# A helical minibinder against a Rhodobacterales rhodanese domain-containing protein

The binder covered a stretch of loop and the neighbouring helices on a rhodanese domain-containing protein from Rhodobacterales, a surface mixing aromatic, polar and charged side chains.

Target: MRYFLTLLLSIFLNLNVAHAQDIEIEVAQLKNLLGKNAVVIDIRREEEWKQTGVIFGSLLSTFFNKDGTANIDVFLSDLRESVSAEQKILLICRTGRRTKVATKFMRSNTEFKEVFSVIGGITEWKKQGFTTVSYP

Starting binder, 80 residues: QHPLSPKERLEEEAERMVKEMEKMARKQMKEVRKEVKEYAKENGLSKEERREAMLDGELAVMEQFAEMLQNLMQEARQLQ

Predicted structure:
């Protein structure tokens, strides 16, 4: 009886971990993908880009407005000008929370197939010692 | 003076619903910010704790908006 419960907990934890890894990536994975066929998109607001800088080579396109609404039409227009549907898309925000929401939305409602949320966002990127560049 | 097609009517109704959802999100954002400020004052939160609480509240509004929009788009897809 005790081993059966331990087995079930192990299966449950593995499923949760696999699901999290399906839509999320670590900043180390982001670092390894820079300069390859992947696009980093910083979905924050402009004042946030000025405050922290941005990752070099990032596409900058605001997903959520300060009033709680989203720039869906503008955001998708920006992406469609620069990104093909089969490219790997890596969404980054301040802490990874906004991008988790945006990633789920994009996977469910757009042609973009490989969209990922960067765990810990710019905060974790800088914490691990990776650099940003000034905006503008 | 020409009548809307069924597709155009669906699109017009969806646009109207999105505008109402945006109006609700703006109202909720104002309310959440007010509540977080009162909570922070009442509980003596540090500057950093207040900032974290504010970000949490704002994110909840954004998540709700995105979920409502996702539900609307799923319902529209099923009507096709």
């Amino acid at each position: 009886m005790r081993y059966f419960l331990t087995l079930l907990l192990s299966i449950f934890l593995n499923l949760n971990v696999a699901h999290a890894q399906d839509i999320e990536i670590e900043v180390a994975q982001l670092k390894n993908l820079l300069g390859k066929n992947a696009v980093v998109i910083d979905i924050r607001r402009e004042e946030e880009w000025k405050q922290t800088g941005v990752i070099f080579g990032s596409l900058l396109s605001t997903f959520f407005n300060k009033d709680g609404t989203a720039n869906i039409d503008v955001f998708l227009s920006d992406l469609r000008e620069s990104v093909s549907a089969e490219q790997k898309i890596l969404l980054i925000c301040r802490t990874g929370r906004r991008t988790k929401v945006a990633t789920k939305f994009m996977r469910s409602n757009t042609e973009f197939k490989e969209v990922f949320s960067v765990i810990g966002g710019i905060t974790e990127w800088k914490k691990q010692g990776f650099t940003t560049v000034s905006y503008p | 003076q020409h009548p809307l097609s069924p597709k155009e009517r669906l699109e017009e109704e969806a646009e109207r619903m999105v505008k109402e959802m945006e109006k609700m999100a703006r109202k909720q954002m104002k309310e959440v910010r007010k509540e977080v400020k009162e909570y922070a004052k009442e509980n003596g939160l540090s500057k950093e704790e207040r900032r974290e609480a504010m970000l949490d509240g704002e994110l909840a509004v954004m998540e709700q908006f995105a979920e409502m929009l996702q539900n609307l788009m799923q319902e529209a897809r099923q009507l096709q």

The binder's first helix lay along the target loop from Lys66 to Thr69. Its second ran from target Arg97 and Arg98 past Phe64 to Phe105 and Asn109. All structures and binding effects here are predictions, plausible but unmeasured. Each variant carried one binder substitution and was compared with the reference, the best design up to that point.

## 1. Glu22Asp

Glu22, in the first helix, rested against target Thr69. With Glu22Asp, predicted binding suffered badly. No reliable pose emerged, so the cause was unclear, although aspartate has less reach and suits helices less well.

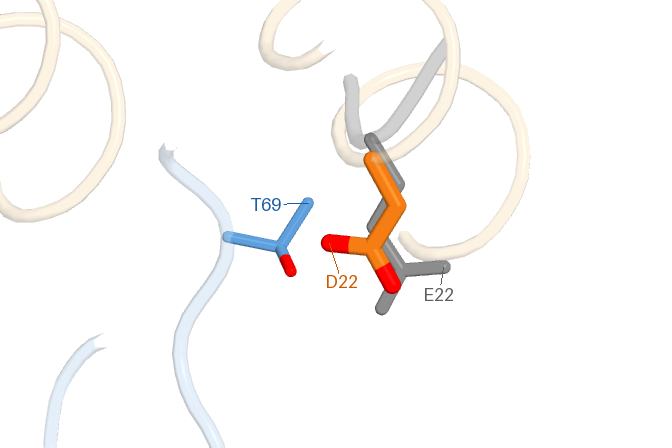
Glu22Asp near target Thr69, overlaid on the reference pose, with the old side chain gray, the new one orange and the target blue. Each close-up shows one of several predicted models, with close polar atoms joined by dashes; the discussion ignores those that don't recur across predictions.

## 2. Met73Gln

Met73, in the second helix, packed against target Phe105 and Asn109. The modelled interface after Met73Gln was plausibly less stable. The variant could not be placed with confidence; a polar amide may have been a poor substitute for methionine beside an aromatic ring.

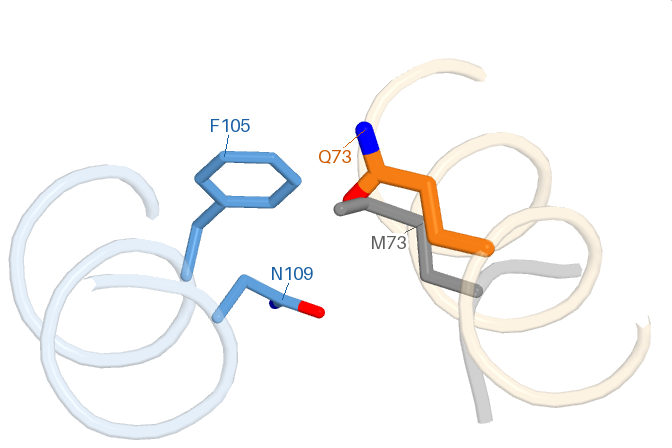
Met73Gln with target Phe105 and Asn109.

## 3. Met62Asn

Met62, midway along the second helix, touched target Phe64 and Arg98. Met62Asn had a roughly neutral influence on predicted binding and was not kept. In a shifted pose, asparagine still met Phe64 and hydrogen-bonded to target Arg45 and the Asn65 backbone, while binder Arg51 left the like-charged target Arg94. These changes perhaps offset the lost packing.

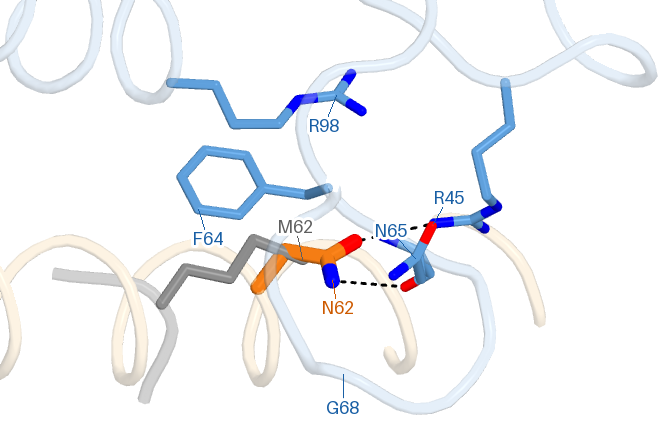
Met62Asn with target Arg45, Phe64, Asn65, Gly68 and Arg98.

## 4. Ala66Leu

Ala66, a turn further along, touched only target Phe64. With Ala66Leu, predicted binding improved greatly, and the variant became the reference. Leucine reached target Phe63, Phe64 and Phe105, probably filling hydrophobic space that alanine had left empty. Binder Gln70 also gained packing against target Asn109, while binder Met62 lost target Arg98.

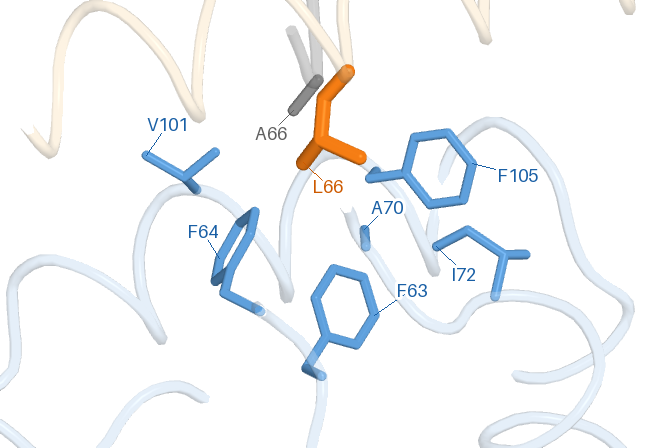
Ala66Leu with target Phe63, Phe64, Ala70, Ile72, Val101 and Phe105.

## 5. Glu22Asp

Glu22, still against target Thr69, was shortened again, now with Leu66 present. The modelled interface was plausibly less stable than the reference's. Aspartate kept the Thr69 contact, so contacts did not explain the loss; weaker helix formation could account for both results at this position.

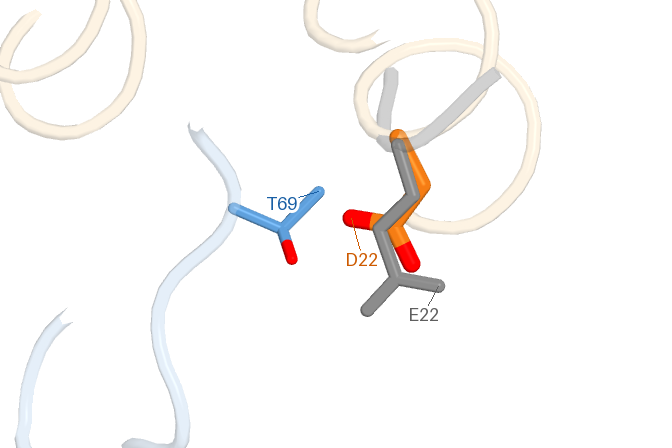
Glu22Asp with target Thr69.

## 6. Met62Phe

Met62 now lay against target Phe64 and Gly68. Met62Phe favored binding in the prediction and joined Leu66 in the reference. The ring kept both contacts and added target Asn65, suggesting that its broad face fitted the loop well. Binder Met29, Arg51 and Leu55 also gained packing against target Gly68, Arg94 and Arg97, respectively.

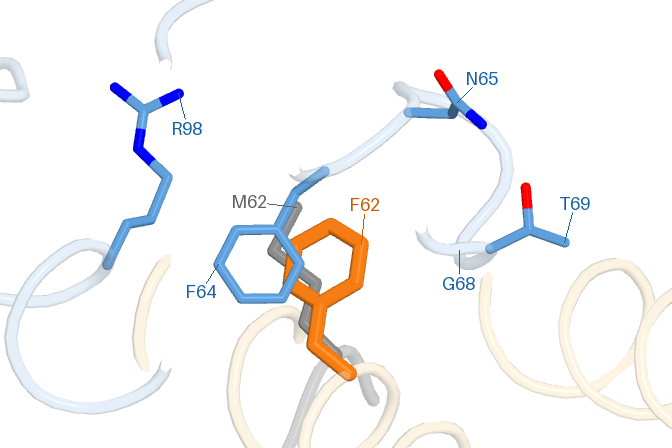
Met62Phe with target Phe64, Asn65, Gly68, Thr69 and Arg98.

## 7. Glu12Gln

Glu12, early in the first helix, had no lasting contact with the target. With Glu12Gln, predicted binding was essentially unaffected, and the reference stood. Glutamine also stayed clear, so the lost charge was probably too distant to matter.

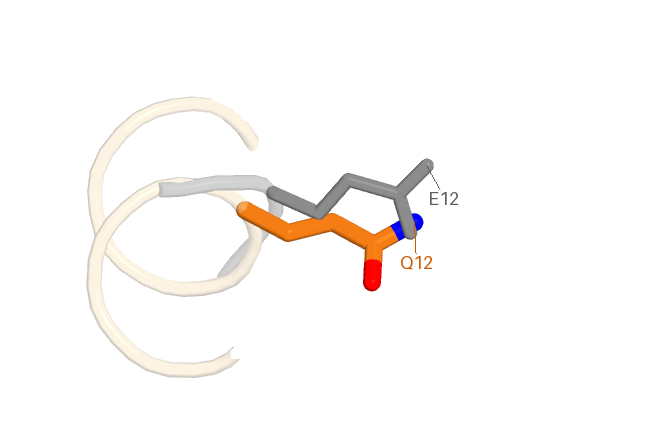
Glu12Gln, with no target residue close enough to draw.

## 8. Gln80Ala

Gln80, the binder's last residue, made no consistent target contact. The modelled interface after Gln80Ala was about as stable as before, and the substitution was set aside. Alanine likewise found no partner, as suited a tail outside the interface.

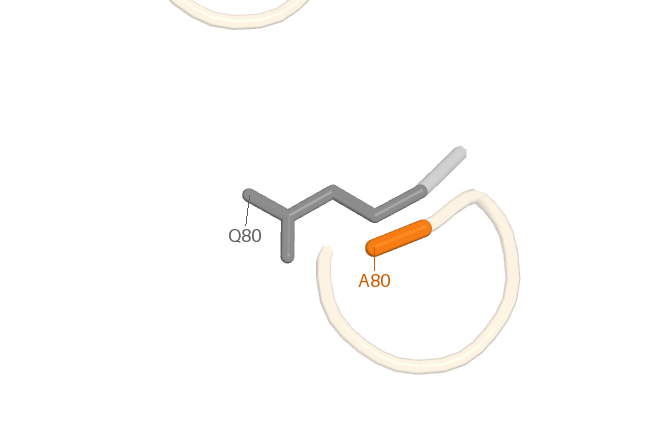
Gln80Ala, with no target residue within drawing range.

## 9. Gln70Asp

Gln70, in the second helix, both packed against and hydrogen-bonded to target Asn109. Gln70Asp disfavored predicted binding. Aspartate kept a hydrogen bond but lost the packing, and its shortness or negative charge may have been responsible. New contacts from binder Arg26 to target Thr69 and binder Met73 to Asn109 did not compensate.

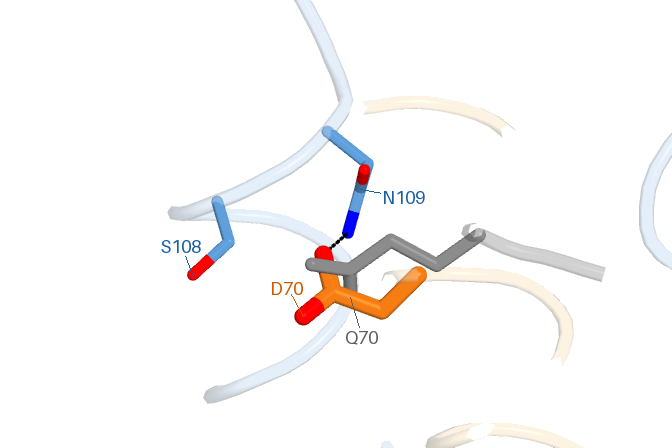
Gln70Asp with target Ser108 and Asn109.

## 10. Gln70Lys

Gln70, with its two links to target Asn109, was next replaced by lysine. Predicted binding was little affected, and glutamine stayed. Lysine kept the packing without the hydrogen bond. Taken with aspartate, this suggested that a side chain long enough to lie against Asn109 mattered more than the bond.

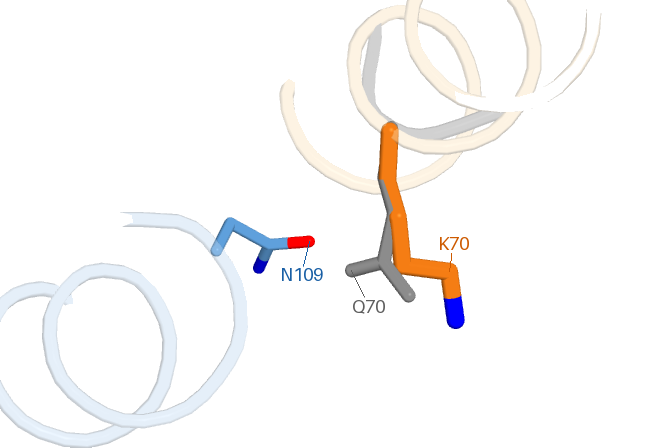
Gln70Lys with target Asn109.

## 11. Ala25Phe

Ala25, in the first helix, sat against target Gly68. The modelled interface after Ala25Phe was plausibly far less stable. The ring only grazed target Asp67 and Gly68, binder Phe62 lost target Asn65, and binder Gln70 lost its hydrogen bond to target Asn109. There was probably too little room for a ring so near the loop.

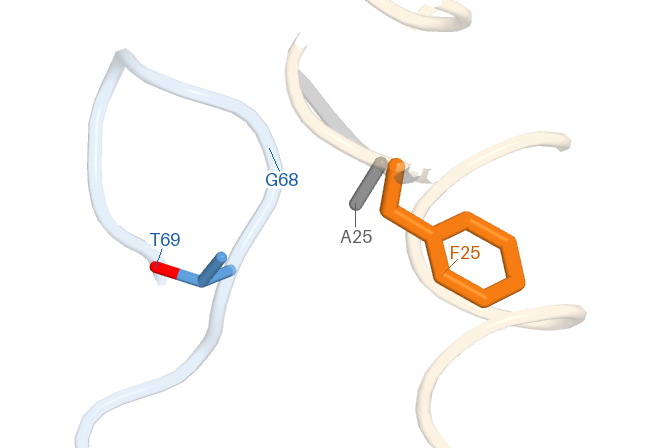
Ala25Phe with target Gly68 and Thr69.

## 12. Arg16Glu

Arg16, in the first helix, had no steady partner on the target. Arg16Glu was about neutral for predicted binding and was not adopted. Glutamate found no partner either, which probably explained why even a charge reversal was tolerated.

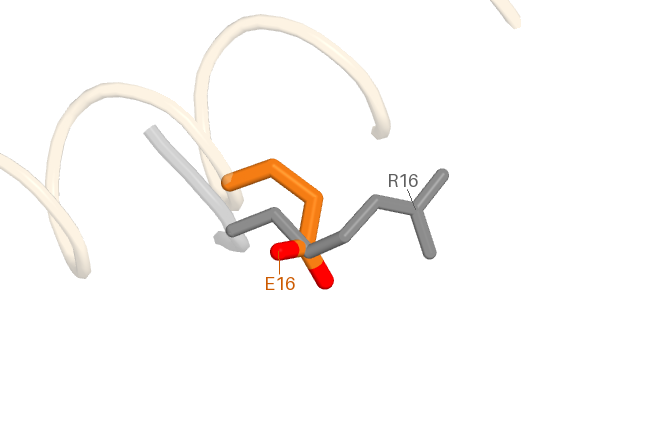
Arg16Glu, with no target residue near enough to show.

## 13. Leu55Val

Leu55, in the second helix, leaned on target Arg97. With Leu55Val, predicted binding hardly changed, and leucine remained. Valine still met Arg97, so a smaller hydrophobic group apparently sufficed. Binder Arg51 lost its packing against target Arg94, while binder Arg26 picked up target Thr69.

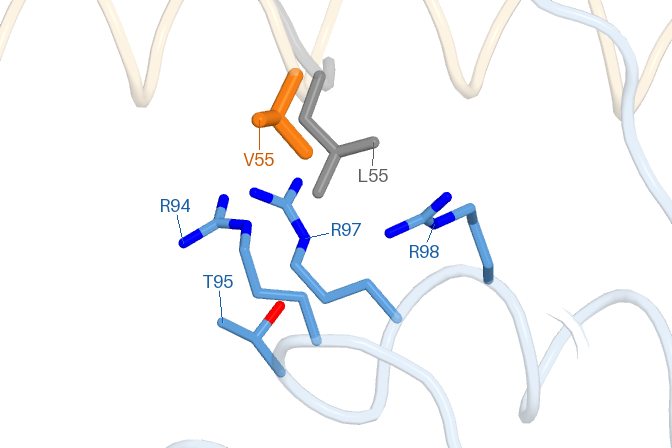
Leu55Val with target Arg94, Thr95, Arg97 and Arg98.

## 14. Phe62Gln

Phe62 covered target Phe64, Asn65 and Gly68. The modelled interface after Phe62Gln was plausibly much less stable. Glutamine touched Phe64 and Gly68 and hydrogen-bonded to the Asn65 backbone, but the pose shifted and the contacts that binder Met29, Arg51 and Leu55 had gained with the ring disappeared. An amide had earlier matched methionine here, but apparently could not replace phenylalanine.

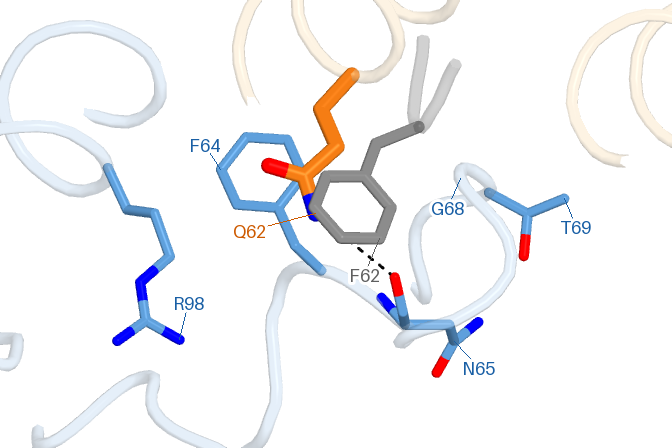
Phe62Gln with target Phe64, Asn65, Gly68, Thr69 and Arg98.

## 15. Glu63Val

Glu63, in the second helix, packed against target Val101. Glu63Val strongly disfavored predicted binding. With no dependable pose, the cause remained uncertain. Valine's short, branched side chain might have strained the helix, or glutamate's charge might have suited the nearby target arginines.

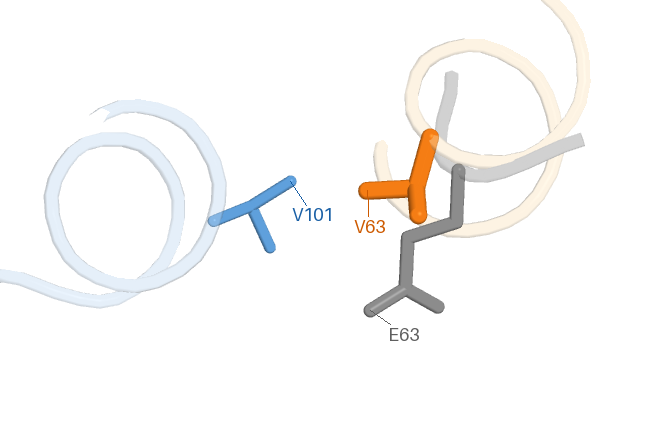
Glu63Val near target Val101, overlaid on the reference pose.

## 16. Leu66Gln

Leu66 nestled among target Phe63, Phe64, Ile72 and Phe105. With Leu66Gln, predicted binding suffered severely. Glutamine retained only Phe105, probably because an amide was ill suited to this hydrophobic pocket. The pose shifted, separating binder Glu22 from target Thr69 and breaking the salt bridge from binder Arg26 to target Asp67. New contacts from binder Arg33, Glu52 and Glu58 did not make up the loss.

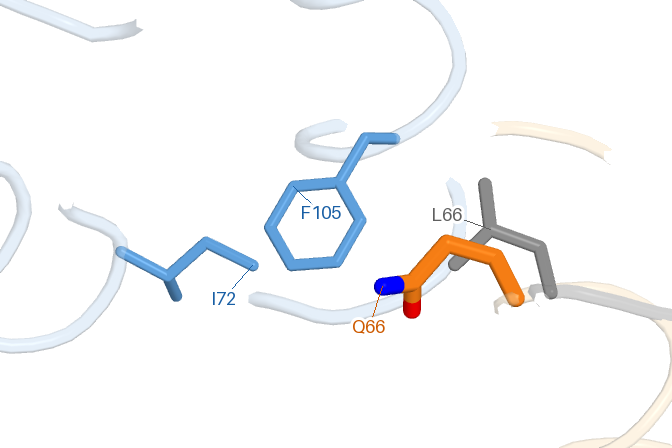
Leu66Gln with target Ile72 and Phe105, the reference binder overlaid on the new pose.

## 17. Phe62Ala

Phe62, spanning target Phe64, Asn65 and Gly68, was cut back to alanine. The modelled interface was plausibly far less stable. Alanine reached only Phe64, and the same contacts from binder Met29, Arg51 and Leu55 vanished as with glutamine. The ring thus seemed to help seat both helices.

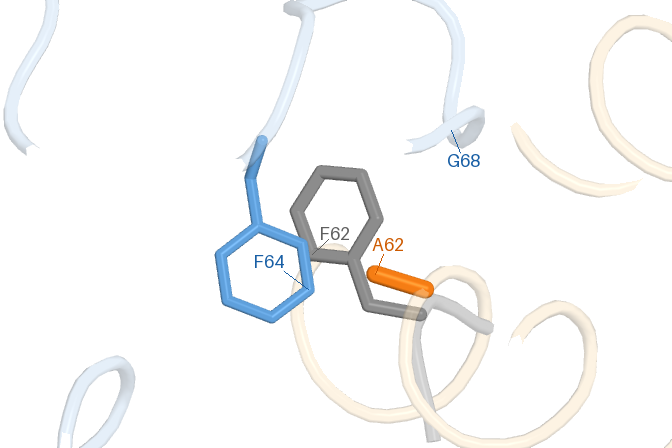
Phe62Ala with target Phe64 and Gly68, the reference binder overlaid on the new pose.

## 18. Glu48Asp

Glu48, near the start of the second helix, only brushed target Arg94. Glu48Asp had little influence on predicted binding and was not retained. Aspartate made no lasting contact, suggesting that the original one had contributed little.

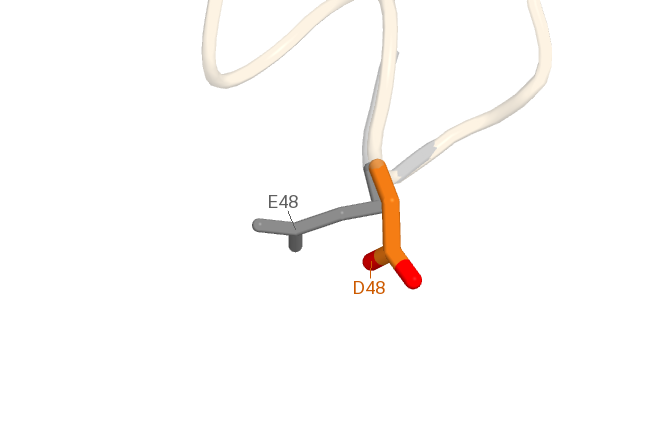
Glu48Asp, the reference binder overlaid on the new pose, with no target residue close enough to draw.

## What the predictions favored

The best design carried Ala66Leu and Met62Phe. It had a confidently modelled interface and was predicted to bind far better than the starting binder.

Final binder: QHPLSPKERLEEEAERMVKEMEKMARKQMKEVRKEVKEYAKENGLSKEERREAMLDGELAVFEQFLEMLQNLMQEARQLQ

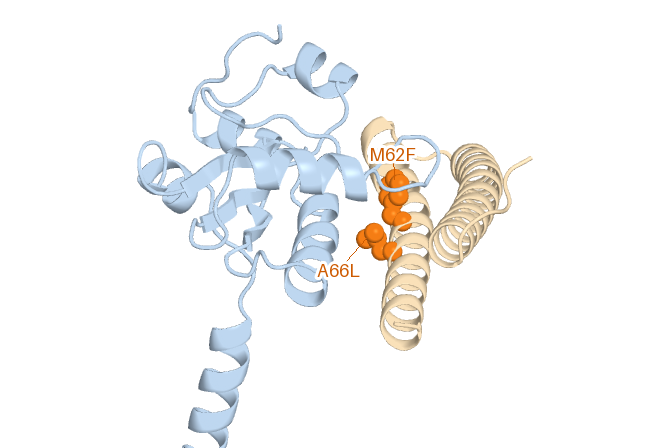
The final complex, with the target pale blue, the binder pale orange and the substituted side chains as orange spheres.

The predictions favored a hydrophobic centre: leucine at binder position 66, among target Phe63, Phe64, Ile72 and Phe105, and an aromatic ring at 62, across target Phe64, Asn65 and Gly68. Around it, they favored alanine at 25, glutamate at 22 and 63, and glutamine or lysine at 70. Methionine beat glutamine at 73 in the starting binder, though it had no steady contact in the final one.

Salt bridges from binder Arg26 to target Asp67 and binder Asp56 to target Arg97 flanked the centre, but neither position was varied. Binder position 55 accepted leucine or valine, and 12, 16, 48 and 80 tolerated the substitutions tried.

The changes to avoid, according to the predictions, were alanine or glutamine at 62 or 66, a bulky ring at 25, valine at 63, and aspartate at 22 or 70.